# Fitting a minibinder to a RovC-like DNA-binding domain

The site posed a problem of mixed chemistry: its largely helical surface set greasy side chains among arginines and acidic residues, and a binder had to cover the former without stranding the charges. The target was the T6SS transcription factor RovC-like DNA-binding domain-containing protein from Alphaproteobacteria, and the binder had 93 residues.

Target sequence: MNPRDHPALWSPDTAPDVVIVEVADPSLAIPLQPDAEPLVESATITERNLVYAQGTARLRLCLRLVPTRAVPAFSIPCDANCALRLAAAARLQRVTRERRSPLDVTAMPTRNQRIRFTRFLAIHDALEAGASPRDLAFGLVMPNHRPIAGAVWKGSSERRQVLRLIADARRLVASGYRKLLLHR

Starting binder: MSDFEEFVDAFDEDIKEKYRDEFESILESVESSGPDNFSRETREEMDRFLESLEEDFKARGISTSILSFIRKMAKKNPKFFSSLLLIFRILFS

All structures and outcomes here were predicted by a model, and none was checked by experiment. Each mutant was built on, and compared with, the best design so far, called the template. Changes always refer to the binder.

## Helix 1 and scattered sites

Mutant 1 changed glutamate 6 to arginine in helix 1; the starting binder had no reliably placed complex from which to read contacts. The change seemed to enhance predicted affinity and was kept. Arg6 made no lasting contact with the target, so the interface offered no explanation.

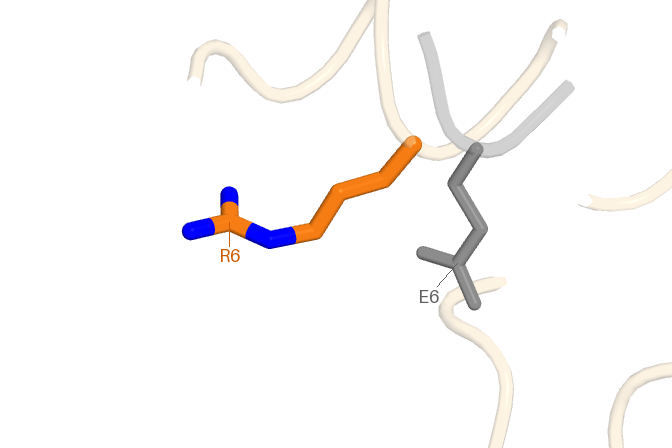
Glutamate 6 to arginine, with the old side chain gray and the new orange; target residues, blue in close-ups, are too distant to be drawn. Only one of the repeated predictions is pictured each time, with dashes for its possible hydrogen bonds; the description keeps to bonds found in a majority of the models.

Mutant 2 changed proline 35 to glycine, in a loop without stable target contacts, and isoleucine 87 to phenylalanine, where helix 5 lay against target Thr118, Leu121 and Ala122. The pair was neutral for predicted binding and was not kept. Phe87 no longer met Leu121, suggesting that extra bulk bought no better fit.

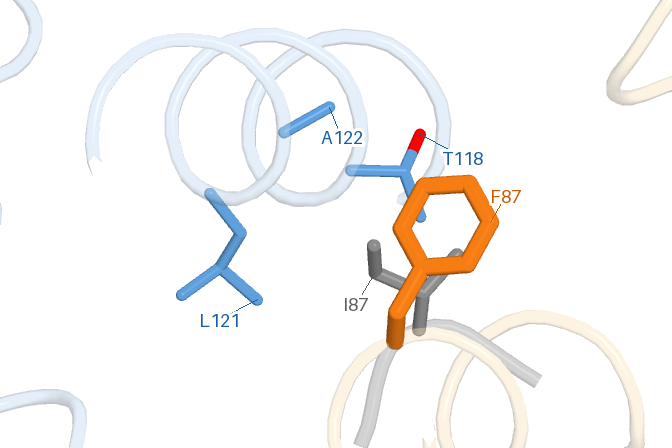
Isoleucine 87 to phenylalanine, beside target Thr118, Leu121 and Ala122.

Mutant 3 changed phenylalanine 4 to tryptophan; the old ring rested on target Thr118 and Arg119. Against the target, this form was predicted to perform better than the template, and replaced it. The binder shifted, and Trp4 also reached Ile115, Ala122 and Leu140 and hydrogen-bonded to Thr118. The indole probably suited this partly polar patch by pairing a broad face with an NH donor.

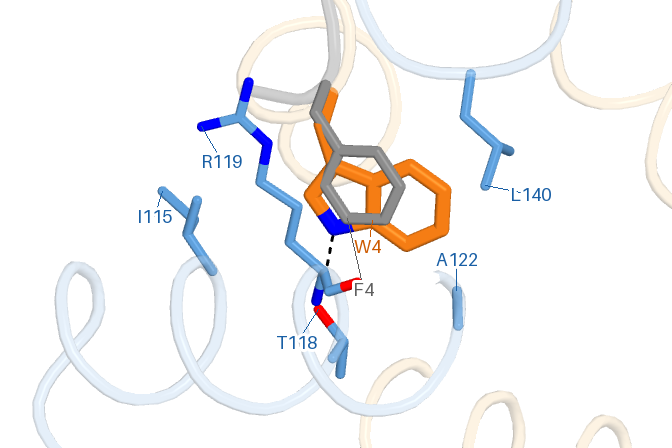
Phenylalanine 4 to tryptophan, old binder overlaid on the new pose, with target Ile115, Thr118, Arg119, Ala122 and Leu140.

Mutant 4 changed aspartate 3 to glycine and phenylalanine 69 to tyrosine. Asp3 had touched target Pro143, and Phe69, in helix 4, target Asp135, Leu136, Gly139 and Leu140. After these changes, the modelled binder held on far more loosely than the template, which stayed. Gly3 lost contact, and Tyr69 kept only Gly139 and Leu140. A poorly accommodated hydroxyl or a glycine-loosened helix could have been responsible.

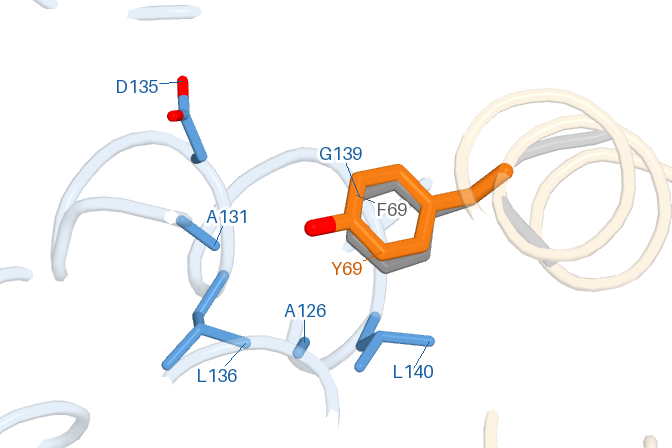
Phenylalanine 69 to tyrosine, overlaid, with target residues including Asp135, Leu136, Gly139 and Leu140.

Mutant 5 changed serine 33 to glutamate, at a helix 2 position with no persistent target contact. It seemed from the prediction that this variant bound less strongly than the template, so it was dropped. Glu33 also stayed clear of the target, leaving the cause uncertain.

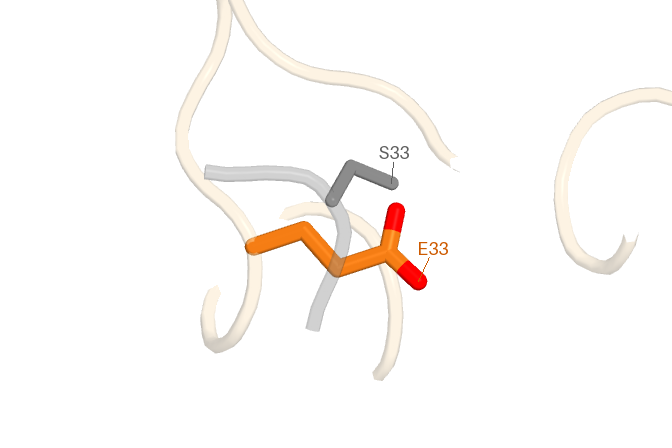
Serine 33 to glutamate, overlaid, with no target residue near enough to draw.

## The N-terminal edge and the helical core

Mutant 6 changed serine 2 to aspartate, glutamate 54 to leucine and leucine 86 to lysine. Of the old residues, only Leu86 had a regular partner, target Leu121. The set seemed to raise computed affinity and was carried forward. Asp2 formed a salt bridge with target Arg119, while Leu54 and Lys86 made no sustained contact. The charge pair was a plausible cause, though it was not isolated.

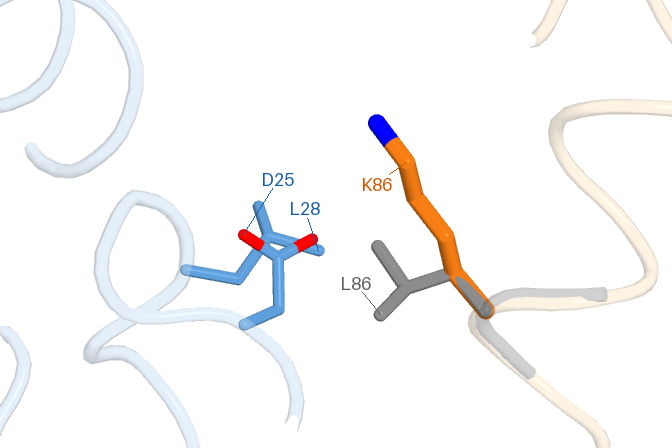
Leucine 86 to lysine, overlaid, near target Asp25 and Leu28.

Mutant 7 changed aspartate 3 to proline, isoleucine 66 to leucine and arginine 89 to lysine. Asp3 had touched target Pro143 and hydrogen-bonded to Asn144, Ile66 had covered Leu140 and Pro143, and Arg89 had met Ala24. The combination was unfavorable for predicted binding and was discarded. Leu66 kept the same partners, but Pro3 lacked the hydrogen bond and Lys89 lost contact; either loss may have mattered.

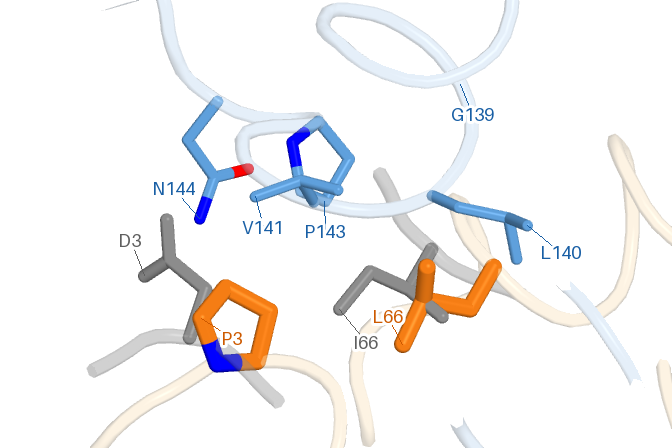
Isoleucine 66 to leucine and aspartate 3 to proline, with target Leu140, Pro143, Asn144 and neighbors.

## Helix 5 and its partners

Mutant 8 changed serine 83 to asparagine and isoleucine 90 to tyrosine. Ser83 had sat against target Asp125, and Ile90 against Arg114 and Thr118. Against the target, the modelled double mutant outperformed the template and took its place. Asn83 stayed on Asp125, while Tyr90 extended to Leu181 and Leu182 and hydrogen-bonded to Arg114 through its backbone. Binder Leu91 also gained target Ile115. The longer ring probably helped by bridging to the leucines, although Asn83 may have contributed.

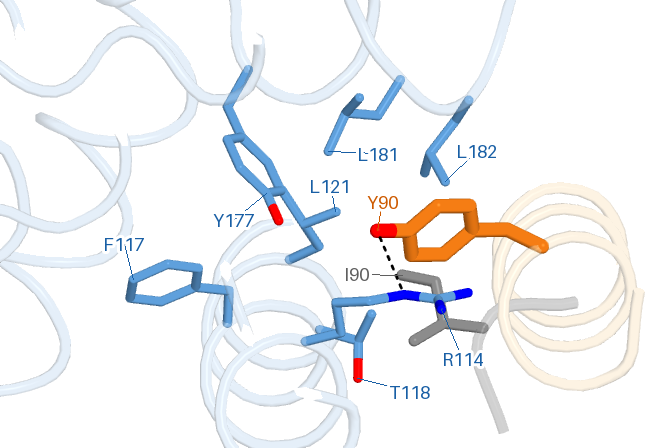
Isoleucine 90 to tyrosine, among target residues including Arg114, Thr118, Leu181 and Leu182.

Mutant 9 changed serine 65 to asparagine, isoleucine 66 to leucine and tyrosine 90 to isoleucine. Ser65 had touched target Pro143, Ile66 Leu140 and Pro143, and Tyr90 Arg114, Thr118, Leu181 and Leu182. After these changes, the binder's predicted grip was much looser, and the template stood. Asn65 hydrogen-bonded to Asn144 and the Pro143 backbone, but Ile90 lost Arg114 and Leu182, which likely outweighed those bonds.

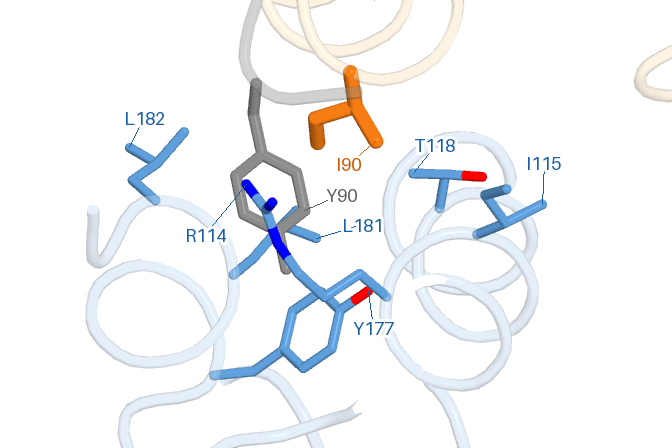
Tyrosine 90 to isoleucine, with target residues including Arg114, Thr118, Leu181 and Leu182.

Mutant 10 changed serine 63 to asparagine, in a loop grazing target Asn144, and tyrosine 90 to isoleucine, at the same bridging position. It seemed that this variant bound far less strongly in the model, and it was set aside. Asn63 hydrogen-bonded to Asn144, but Ile90 missed both target leucines, apparently the greater effect.

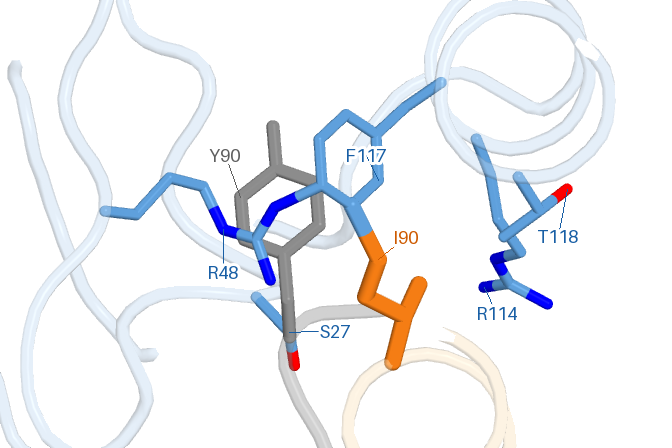
Tyrosine 90 to isoleucine, overlaid, with target residues including Arg114, Phe117 and Thr118.

Mutant 11 changed only isoleucine 66 to leucine and tyrosine 90 to isoleucine, with starting contacts as in mutant 9. The pair seemed to diminish predicted affinity sharply and was not kept. Leu66 retained its partners, whereas Ile90 lacked the target leucines and the backbone hydrogen bond. This again implicated position 90, though it was never changed alone.

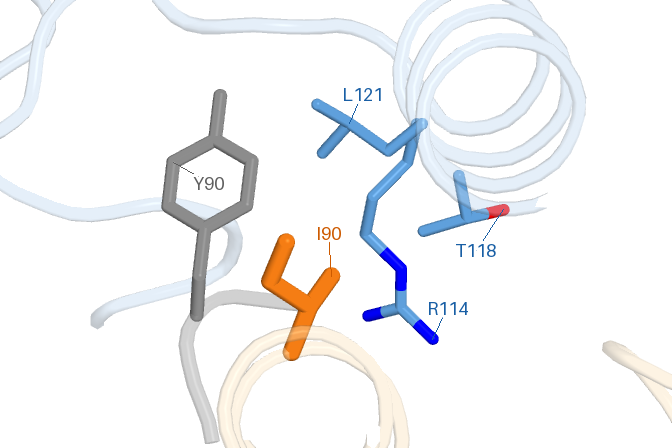
Tyrosine 90 to isoleucine, overlaid, beside target Arg114, Thr118 and Leu121.

Mutant 12 changed aspartate 2 to serine, tryptophan 4 to phenylalanine and tyrosine 90 to isoleucine. Asp2 had paired with target Arg119, Trp4 had hydrogen-bonded to Thr118 and the Ile115 backbone, and Tyr90 had spanned Arg114 to Leu182. The set was strongly unfavorable for computed binding and was dropped. The salt bridge and hydrogen bonds vanished, Phe4 touched only Thr118 and Arg119, and Ile90 only Arg114. Binder Lys16 also approached the like-charged Arg114, so several losses probably combined.

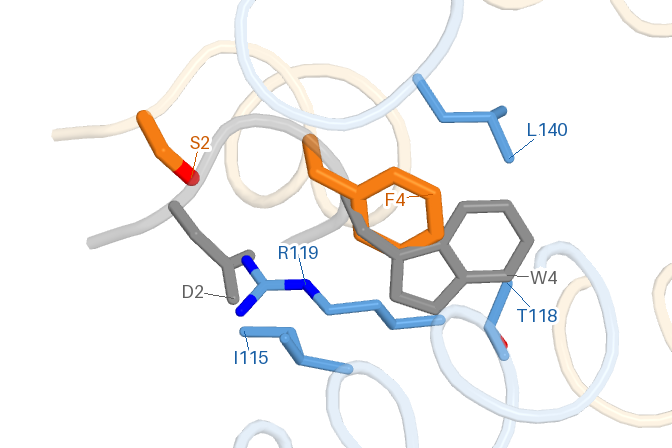
Tryptophan 4 to phenylalanine and aspartate 2 to serine, overlaid, with target Ile115, Thr118, Arg119 and Leu140.

## Helix 4 and the aromatic contacts

Mutant 13 changed glutamate 5 to aspartate and phenylalanine 69 to tryptophan. Glu5 had leaned on target Ile115, and Phe69 on Ala126, Asp135, Gly139 and Leu140. Against the target, this form was predicted to perform far worse than the template, which remained. Asp5 scarcely reached Ile115, Trp69 traded Asp135 for Leu136, and binder Asp9 lost its salt bridge to target Arg111. The shorter acid or the bulkier ring may have unsettled the fit.

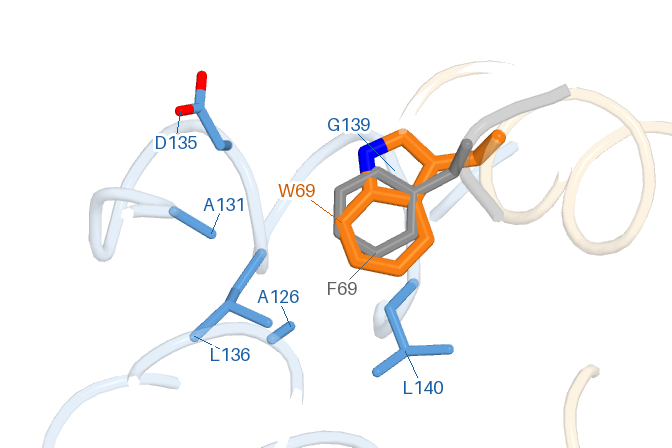
Phenylalanine 69 to tryptophan, with target residues including Ala126, Asp135, Leu136 and Leu140.

Mutant 14 changed serine 65 to asparagine alone, beside target Pro143. After this change, the binder was expected to hold on about as tightly as the template, which was retained. Asn65 hydrogen-bonded to Asn144 and the Pro143 backbone, perhaps merely replacing bonds to water. It was thus an unlikely cause of mutant 9's decline.

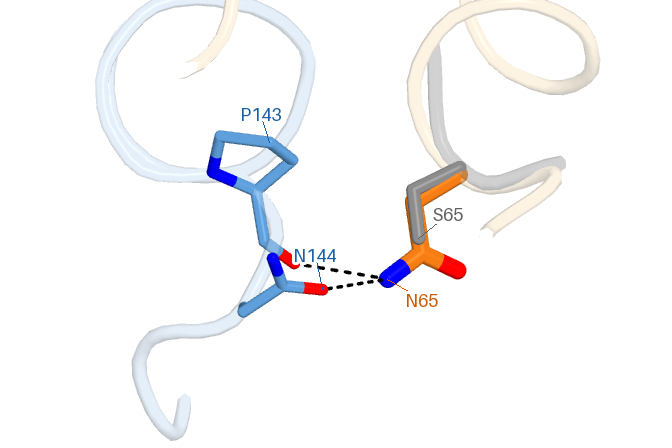
Serine 65 to asparagine, beside target Pro143 and Asn144.

Mutant 15 changed phenylalanine 69 to tyrosine and tyrosine 90 to arginine, whose template contacts included target Ala126 and Asp135, and Leu181 and Leu182, respectively. It seemed from the model that this variant bound far less strongly, and it was discarded. The binder shifted, and all those contacts disappeared. Arg90 kept the backbone bond to Arg114, suggesting that this bond could not sustain the fit without the original rings.

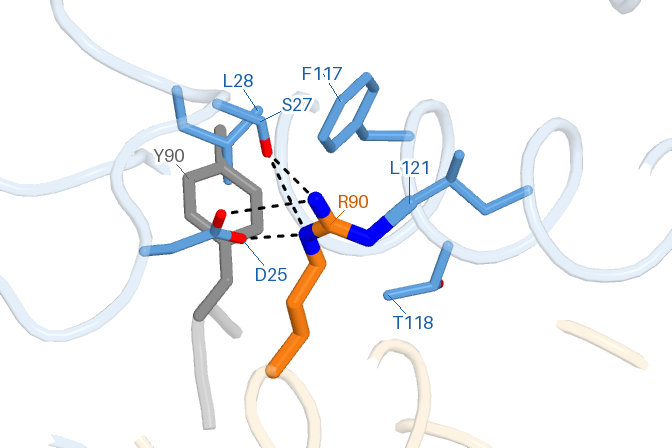
Tyrosine 90 to arginine, overlaid, with target residues including Phe117, Thr118 and Leu121.

## The whole interface

The best design was mutant 8, carrying Asp2, Trp4, Arg6, Leu54, Asn83, Lys86 and Tyr90. Its interface was confidently modelled, and its predicted binding far exceeded that of the start.

Final binder: MDDWERFVDAFDEDIKEKYRDEFESILESVESSGPDNFSRETREEMDRFLESLLEDFKARGISTSILSFIRKMAKKNPKFFSNLLKIFRYLFS

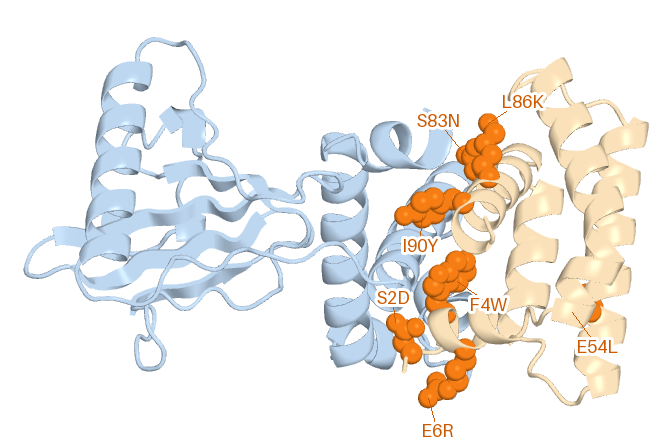
The final complex, target pale blue and binder pale orange, with side chains that differ from the start as orange spheres.

The predictions favored aromatic binder residues at three positions: tryptophan at 4, covering target Ile115 through Ala122 and hydrogen-bonding to Thr118; tyrosine at 90, reaching target Leu181 and Leu182; and phenylalanine at 69, against target Gly139 and Leu140. Nonpolar binder residues Val8, Ile66, Met73, Phe80, Ile87 and Leu91 filled in around them. Acidic binder residues suited the rim, with Asp2 and Asp9 pairing with target Arg119 and Arg111, and Asp3 bonding to Asn144.

The predictions argued against a smaller ring at 4 and, though only from combined changes, against isoleucine or arginine at 90, larger rings at 69 and removal of Asp3. Extra hydrogen bonds from binder positions 63 and 65 did not make up for lost aromatic packing.